# Designing a two-helix binder against a bacterial DUF2271 protein

The target is a DUF2271 domain-containing protein from bacteria, shown here as a sequence that may be only one domain of it. The binder is a minibinder of 71 residues.

Target sequence: MKLKSLLLASALCSISASASAFAQMQLELSLKEITTGQYHRPYTAVWIENSRGESVKTLALWVQHDGHKWFKDIRRWWRKVGRDNPAMVDAVSSATRPAGQYHLDWDLSNDDGKPLAEGDYQLFIEVVREHGGRELIRHPFSLPGDDFNVKLPATSETGESQIHYSREAKR

Starting binder sequence: SRREMHLRRIAEHQARHDDLLARYRVRLEEYLAAKGEGDEKRMEELEDALEELEDDMAAAVNMMKFHAARL

A model of the two together, with the target as the first chain:
């Protein structure tokens, strides 16, 4: 019956809209095209630290499959996460990305899938290229905190990026 | 109040920074001793520890600035 199929489609659309409300933080990360010198795709780490400088969430780790000798060049990430967490690193890592724009969603969960406690945090982005530059971007925020939408200025290794945060997804 | 919350957070991050600075000073003394002895392996380990403490102090300062801007 056409009417029953229409009702099912409406219910699925409603479910999809509700699910999208859980992405309380969104990062649009721009990886810059470098045309000077020998270009290699960067190693990229995106993670969250609490106020004690402890990593609580890894959002992205883009590295070469057999490139673990270069992991220590992601200096802060290596010290905070990679050196002591080989199983988690294997679980979250994926291939390097070409130049372009990338979308990352985060529901404010920690690495165990549990909601973050209230407090102060920083989002870190670290980008490193073989025979190239290193950039470390940090952006502070509080939970709970006011909604924000900020542009991160371009750097030597990144283009203009953007972070969006909204409390409304928790309501 | 919201201003009182921001002041408390500044004080917390300042306390963390001061602790990190004290640890930095200890590691710096150890580094200088290792340099005087020519212990290059120990110097490299302490350089790494000093860099981590510097990065952590900068993160604490960043949090203090974040709250100060909201007073």
């Amino acid at each position: 019956m056409k009417l029953k199929s229409l009702l099912l489609a409406s219910a699925l659309c409603s479910i999809s809209a509700s699910a999208s409300a859980f992405a309380q933080m969104q990062l649009e990360l721009s990886l810059k095209e470098i045309t000077t010198g020998q270009y290699h795709r960067p190693y990229t780490a995106v993670w969250i630290e609490n106020s004690r400088g402890e990593s609580v969430k890894t959002l992205a780790l883009w590295v070469q499959h057999d490139g673990h000798k270069w992991f220590k060049d992601i200096r802060r990430w290596w010290r905070k996460v990679g050196r002591d967490n080989p199983a988690m690193v294997d679980a979250v890592s994926s291939a390097t990305r070409p130049a372009g724009q990338y979308h990352l969603d985060w529901d404010l969960s920690n690495d165990d899938g549990k909601p973050l406690a209230e407090g102060d945090y920083q989002l870190f982005i670290e980008v490193v290229r073989e025979h190239g530059g290193r950039e470390l971007i940090r952006h502070p925020f509080s939970l709970p905190g006011d909604d924000f939408n900020v542009k991160l200025p371009a750097t030597s290794e990144t283009g203009e990026s953007q972070i969006h945060y909204s409390r409304e997804a928790k309501r | 109040s919201r201003r009182e919350m921001h002041l408390r957070r500044i004080a917390e991050h300042q306390a963390r920074h001061d602790d990190l600075l004290a640890r930095y000073r200890v590691r710096l003394e150890e580094y200088l001793a290792a340099k005087g002895e020519g212990d290059e392996k120990r110097m490299e380990e302490l350089e790494d520890a000093l860099e981590e403490l510097e990065d952590d102090m900068a993160a604490a300062v960043n949090m203090m600035k974040f709250h100060a801007a909201r007073l």

Every structure, contact and verdict below was computed, and nothing was measured in a laboratory. Whether any of these designs really binds is unknown.

The starting design lay against the target with two helices. Helix 2 did much of the work. Along its first half, the binder's acidic residues D48, E51, E52, D55 and D56 faced a target helix rich in positive charge: R75, R76, R79 and K80. Further along, the binder's N62, M63 and F66 met target strands around Q122, R138, P140 and F141. The backbone of the binder's A59 also hydrogen-bonded to the target's Q122.

Helix 1 covered another edge. There the binder's R9 and H13 reached the target's D120, R16 held the backbone of the loop at S51 and R52, and R2 formed a salt bridge with D146. H67, near the end of helix 2, also met D120.

Each design below changed one residue of the working design, meaning the best one so far. A mutation was carried forward only if the prediction improved.

## 1. H to N at position 13

H13 sits in helix 1 of the binder. It touched the target's S51 and D120 and hydrogen-bonded to D120. N is also polar, but smaller.

The mutation was predicted to be deleterious, so the working design kept H13. N13 made no lasting contact with the target. The likely reason is size: the shorter side chain seems to have given up the link to D120.

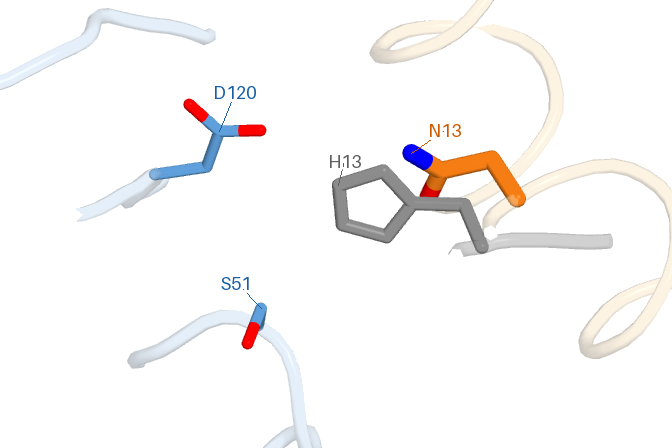
H to N at position 13, near the target's S51 and D120, with the old side chain in gray, the new one in orange and the target's residues in blue. In every panel, a dashed line is a polar contact in that particular model; the discussion ignores those that don't recur across predictions.

## 2. A to L at position 59

A59 lies in the middle of the helix 2 interface, where its backbone hydrogen-bonded to the target's Q122. L adds a larger, greasy side chain.

Computed binding went down, and A59 stayed. L59 kept the backbone bond and touched Q122, F124 and R138 on the target. Meanwhile, the binder's N62 lost its hydrogen bond to Q122 and its contact with P140, and R9 lost its contact with D120. Perhaps the added bulk disturbed its neighbors.

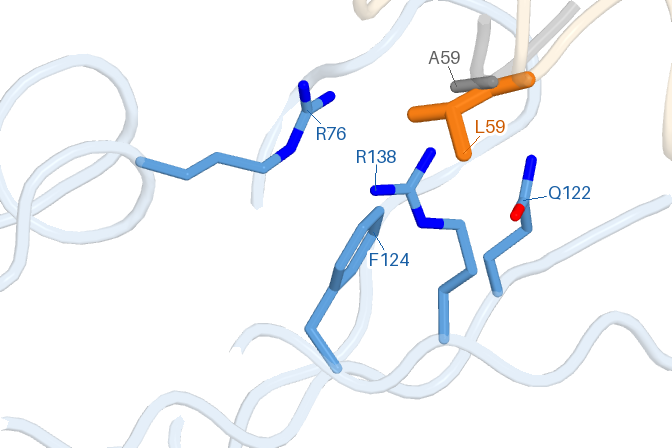
A to L at position 59, with the target's R76, Q122, F124 and R138.

## 3. N to D at position 62

N62, on helix 2, hydrogen-bonded to the target's Q122 and rested against R138 and P140. D is similar in size but carries a negative charge.

The modelled interface improved, and D62 joined the working design. D62 kept the bond to Q122 and the contact with P140, and formed a salt bridge with R138. That pairing of opposite charges is the probable source of the gain, although the binder's E51 also picked up a salt bridge with the target's R134.

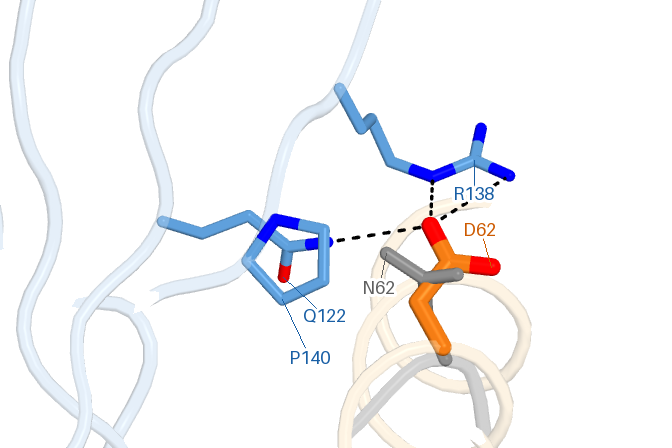
N to D at position 62, beside the target's Q122, R138 and P140.

## 4. E to R at position 51

In the working design, E51 formed salt bridges with three target arginines, R75, R79 and R134. R reverses its charge.

The predicted effect was neutral, and E51 was retained. R51 sat close to R75, like charge beside like, and the binder's E52 and D55 lost salt bridges with K80 and R134. In partial exchange, D56 gained a salt bridge with R79, and the backbone of A59 regained its bond to Q122. These contacts don't explain why so large a change in charge cost so little.

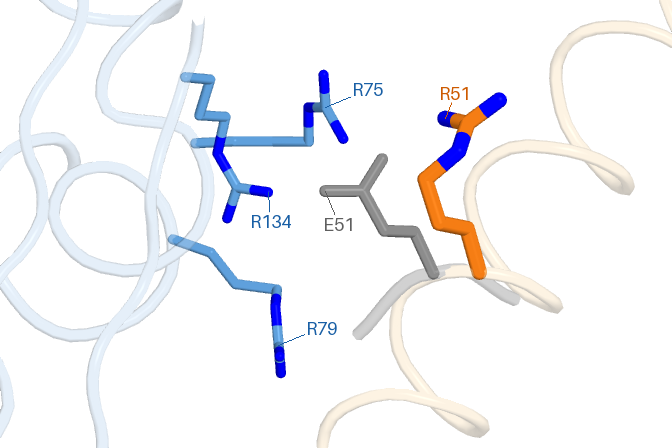
E to R at position 51, facing the target's R75, R79 and R134.

## 5. D to Q at position 55

D55 formed salt bridges with the target's R79 and R134 and touched L136. Q is one carbon longer and has no charge.

This design was predicted to bind more tightly, and Q55 was carried forward. Q55 hydrogen-bonded to R76 and lay against R76 and L136. Nearby, the binder's D48 gained a salt bridge with R75, while E51 lost one with R79. The longer side chain may simply suit this spot better, even without the charge.

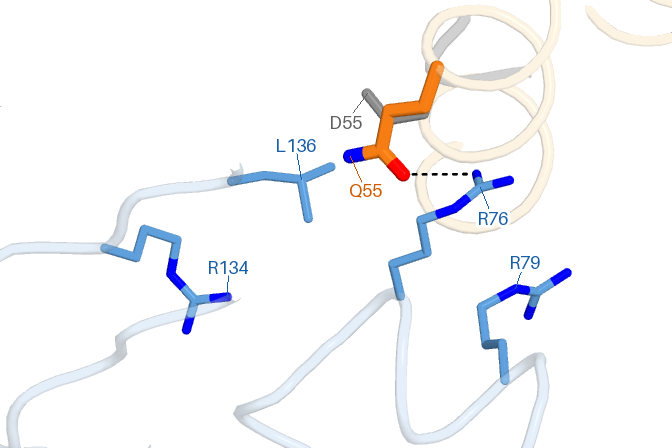
D to Q at position 55, among the target's R76, R79, R134 and L136.

## 6. D to W at position 62

Position 62 came up again, now holding the D that paired with the target's R138 and touched P140. W is large, aromatic and uncharged.

The mutation was predicted to be strongly deleterious, and D62 stayed. W62 still touched P140, but it could not replace the salt bridge, and the whole binder shifted on the target. R2 lost its salt bridge with D146, and E51 lost its own with R75. The lost charge and the added bulk are both plausible causes.

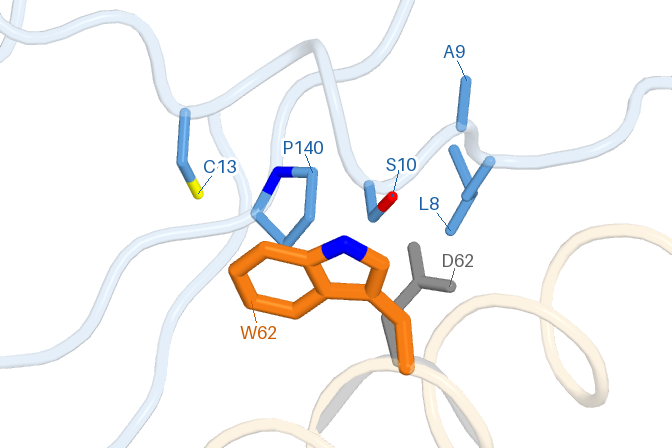
D to W at position 62, with the old binder laid onto the new placement and the target's L8, A9, S10, C13 and P140 drawn.

## 7. R to N at position 9

R9, on helix 1, formed a salt bridge with the target's D120 and lay against it. N is shorter and uncharged.

Computed binding stayed about level, so R9 was kept. N9 only grazed D120. On helix 2, the hydrogen bond from Q55 moved from R76 to R138, and the backbone of E52 bonded to R76. The salt bridge from R9 probably contributed little to the prediction.

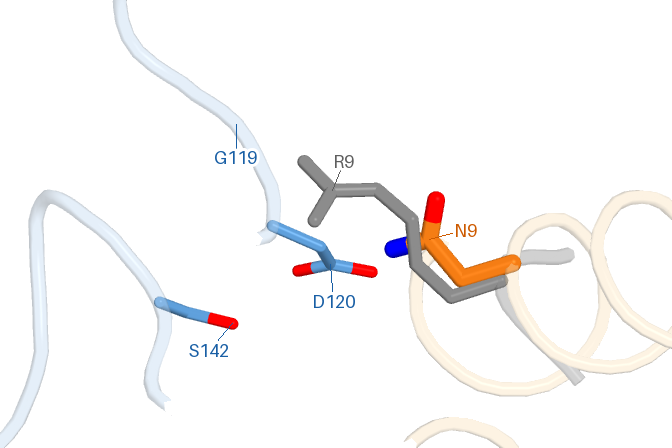
R to N at position 9, near the target's G119, D120 and S142.

## 8. A to H at position 58

A58 had only a slight brush with the target's R138. H offers a larger, aromatic side chain that could reach further.

The mutation was predicted to be neutral, leaving A58 in place. H58 did lie against R138, while Q55 exchanged its contacts with R76 for a hydrogen bond to R138. The extra contact at position 58 may have been offset by that loss.

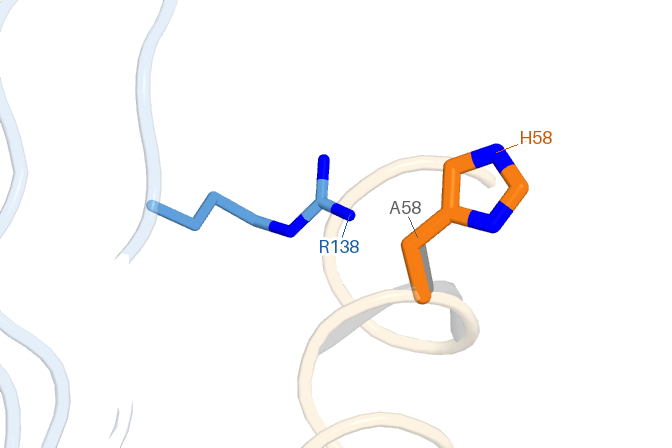
A to H at position 58, next to the target's R138.

## 9. Q to E at position 55

Q55 hydrogen-bonded to the target's R76 and touched L136. E has nearly the same size and shape, but restores a negative charge.

The predicted effect was neutral, and Q55 remained. E55 formed salt bridges with R76, R79 and R134 and still touched L136. The binder's E51 gained a salt bridge with R79, while D48 lost one with R75. As Q and E scored alike here, length may matter more than negative charge at this position.

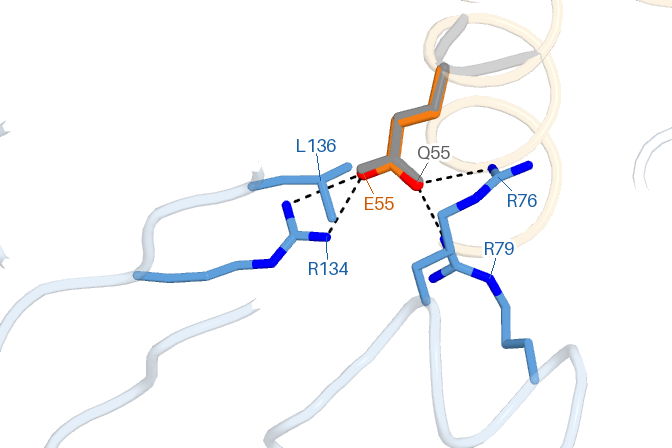
Q to E at position 55, with the target's R76, R79, R134 and L136.

## 10. D to Y at position 56

D56 formed salt bridges with the target's R76 and K80, though it also sat near the like-charged E49. Y is bulky, aromatic and uncharged.

The modelled interface deteriorated sharply, and D56 was kept. Y56 could not be placed with confidence, so its contacts can't be described. A likely factor is that Y has no negative charge to offer R76 and K80, though its size may matter too.

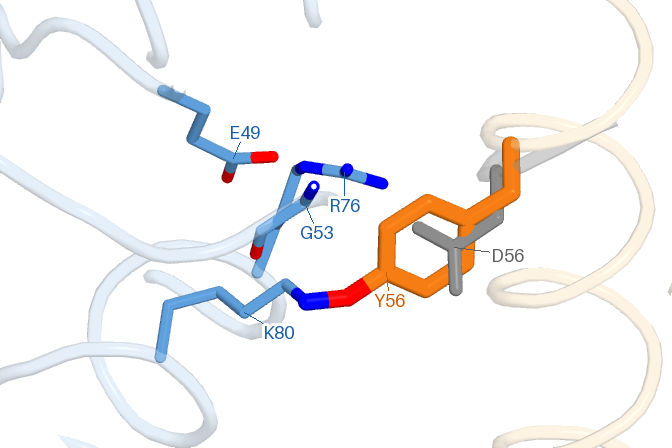
D to Y at position 56, near the target's E49, G53, R76 and K80.

## 11. H to Y at position 13

Back on helix 1, H13 touched the target's D120 and hydrogen-bonded to it. Y is larger, and can also form hydrogen bonds.

Predicted binding was essentially unchanged, so H13 stayed. Y13 kept the bond to D120 and touched S51 as well, while the binder's R9 and H67 lost their contact with D120. Unlike the smaller N, Y appears big enough to hold on to D120.

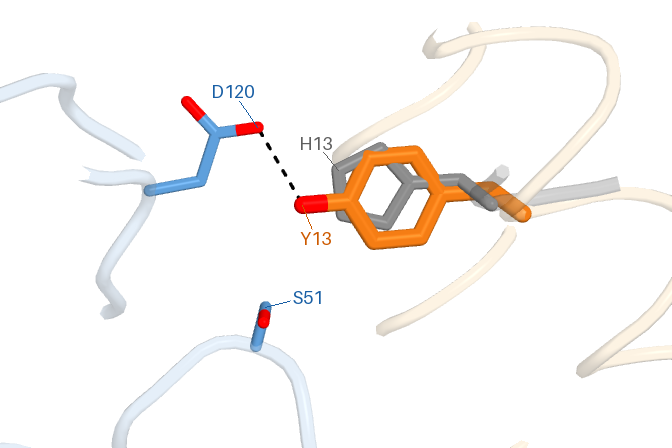
H to Y at position 13, beside the target's S51 and D120.

## 12. E to D at position 52

E52 formed salt bridges with the target's R79 and K80. D keeps the charge on a shorter side chain.

The mutation was predicted to be neutral, and E52 was retained. D52 paired with R76 and R79 instead of R79 and K80, while D48 and E51 each gained a salt bridge with R79. With several positive residues close together on the target, an acid here probably has more than one possible partner.

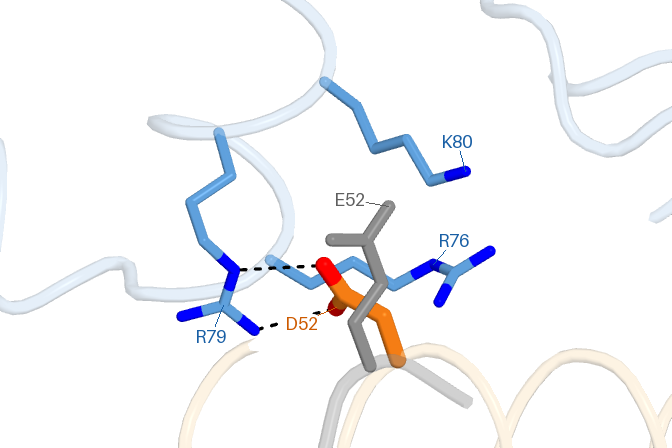
E to D at position 52, facing the target's R76, R79 and K80.

## 13. A to R at position 59

A59 still bonded to the target's Q122 through its backbone, and touched it. R brings a long, positively charged side chain.

This design was predicted to bind much more weakly, and A59 stayed. That came despite many new contacts: R59 formed a salt bridge with the target's E49, hydrogen-bonded to the backbone of N50 and S51, and kept the backbone bond to Q122. However, it also came near the like-charged R76, the binder's R16 lost its bond to the backbone of S51, and D62 lost its contact with P140. As with L, the larger side chain may not fit here without upsetting its surroundings.

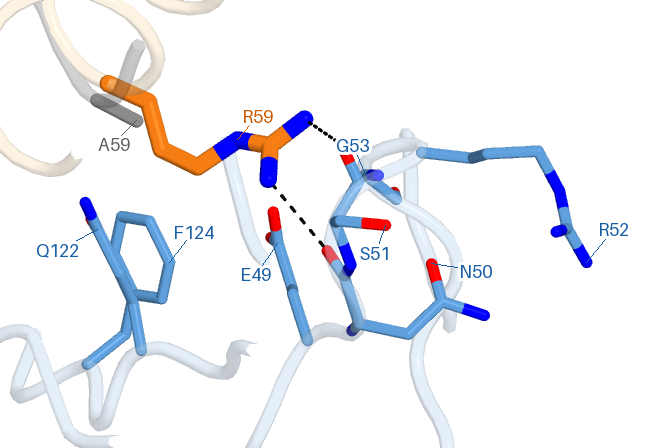
A to R at position 59, with the target's E49, N50, S51, R52, G53, Q122 and F124.

## 14. D to E at position 48

D48, near the start of the helix 2 interface, formed a salt bridge with the target's R75 and touched R79. E is the same kind of acid, one carbon longer.

Computed binding barely moved, and D48 remained. E48 paired with R79 rather than R75. The charge was preserved and found another arginine, which probably explains the small effect.

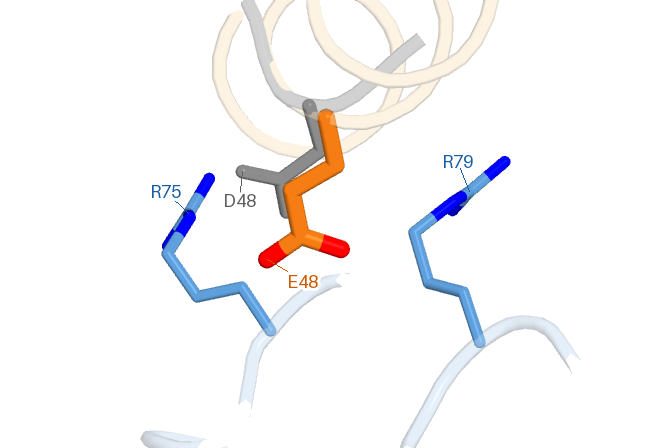
D to E at position 48, near the target's R75 and R79.

## 15. E to G at position 52

E52 again paired with the target's R79 and K80. G removes the side chain altogether.

The predicted effect was neutral, and the working design kept E52. G52 came only marginally near R76 and R79, while D48 gained a salt bridge with R79. The remaining acids on helix 2 may have covered for the missing one.

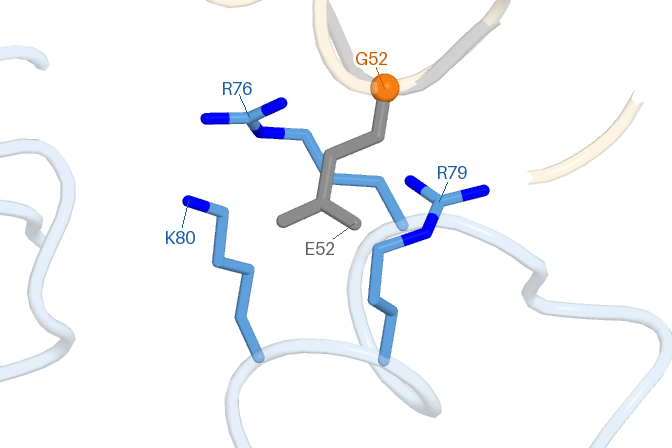
E to G at position 52, with the target's R76, R79 and K80.

## 16. A to Q at position 49

A49 lay at the fringe of the interface, just within reach of the target's R79. Q is longer and polar.

The mutation was predicted to be neutral, so A49 stayed. Q49 had no more than the same faint contact with R79. A side chain with so little to touch would be expected to matter little.

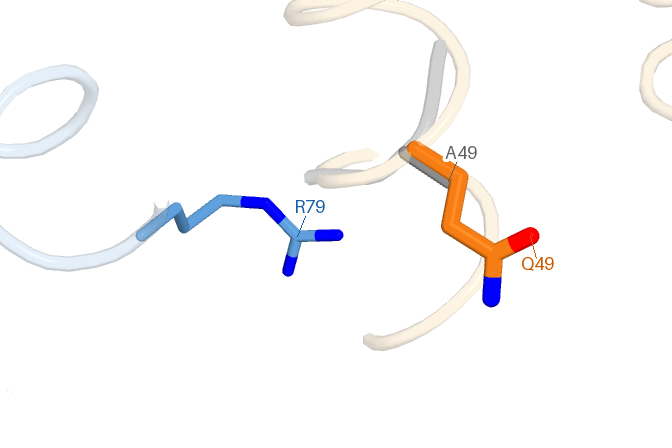
A to Q at position 49, near the target's R79.

## 17. Q to R at position 55

Q55 hydrogen-bonded to the target's R76 and touched L136. R is longer still, and positively charged.

The predicted effect was strongly negative, and Q55 was kept. R55 still touched L136, but it sat close to R134 and R138, and its bond to R76 was gone. Repulsion between like charges is the likely cause.

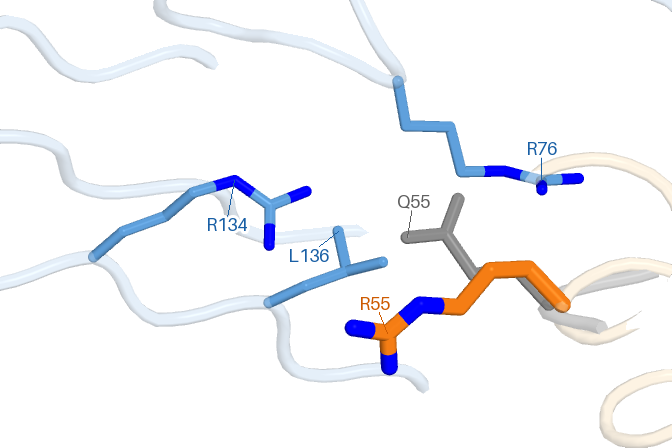
Q to R at position 55, among the target's R76, R134 and L136.

## 18. F to L at position 66

F66, towards the end of helix 2, lay against the target's P140, F141 and S142. L is also nonpolar, but smaller and not aromatic.

The mutation was predicted to be neutral, and F66 was retained. L66 kept its contact with P140 and F141. The binder's M63 moved its contacts from P140 to S51 and Y121, and R70 gained a salt bridge with D146. A greasy side chain seems to serve here whether or not it is aromatic.

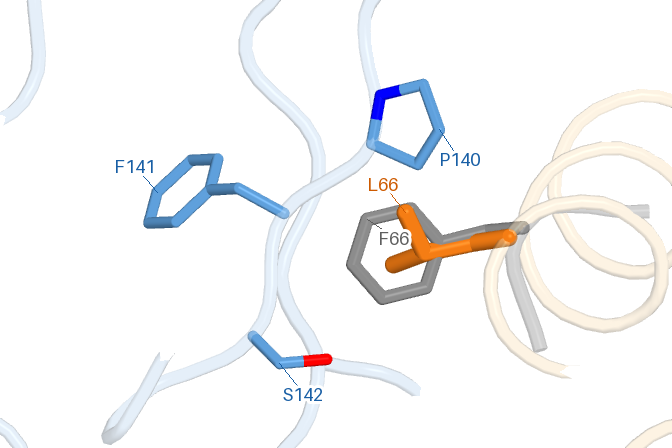
F to L at position 66, against the target's P140, F141 and S142.

## The best design

The best design carried two mutations, N to D at position 62 and D to Q at position 55, and was predicted to bind more tightly than the starting design. Helix 1 was unchanged.

Final binder sequence: SRREMHLRRIAEHQARHDDLLARYRVRLEEYLAAKGEGDEKRMEELEDALEELEQDMAAAVDMMKFHAARL

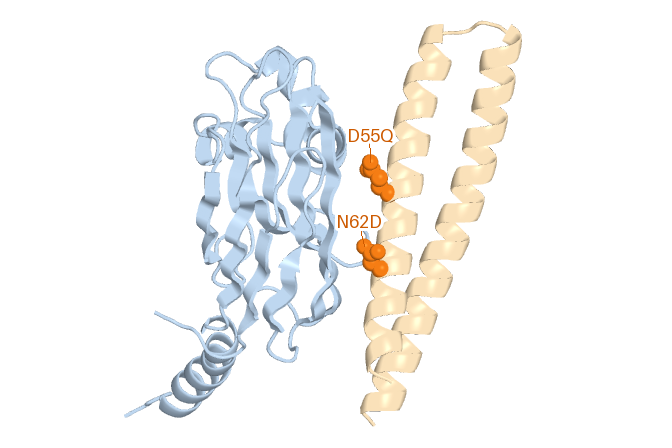
The whole final complex, with the target in pale blue, the binder in pale orange and the side chains that differ from the start as orange spheres.

## What this target wants from a binder

The predictions favor a helix with an acidic face against the target's R75, R76, R79 and K80, but they don't weigh every acid equally. Position 52 tolerated D and even G, and position 51 tolerated R, so neither acid looked essential alone. Position 48 accepted either acid, and nothing else was tried there. Position 56 is the one to protect: replacing D with Y was strongly unfavorable, though that test can't separate lost charge from added bulk.

Position 62 favors D, which can pair with the target's R138. N was predicted to be worse, and W much worse. Position 55 favors a side chain of medium length, with Q and E about equal and both ahead of D. A positive charge should be avoided there, since R134 and R138 are close.

Position 59 favors a small residue. Both L and R were unfavorable even though they made new contacts, a reminder that more contacts need not mean a better prediction. Position 66 calls for a nonpolar side chain against P140 and F141, and either F or L will do.

On helix 1, position 13 favors a side chain large enough to hold D120, such as H or Y, while N fell short. The salt bridge from R9 to D120 looked dispensable. Positions 49 and 58 also seem free to vary, at least to the residues tried here.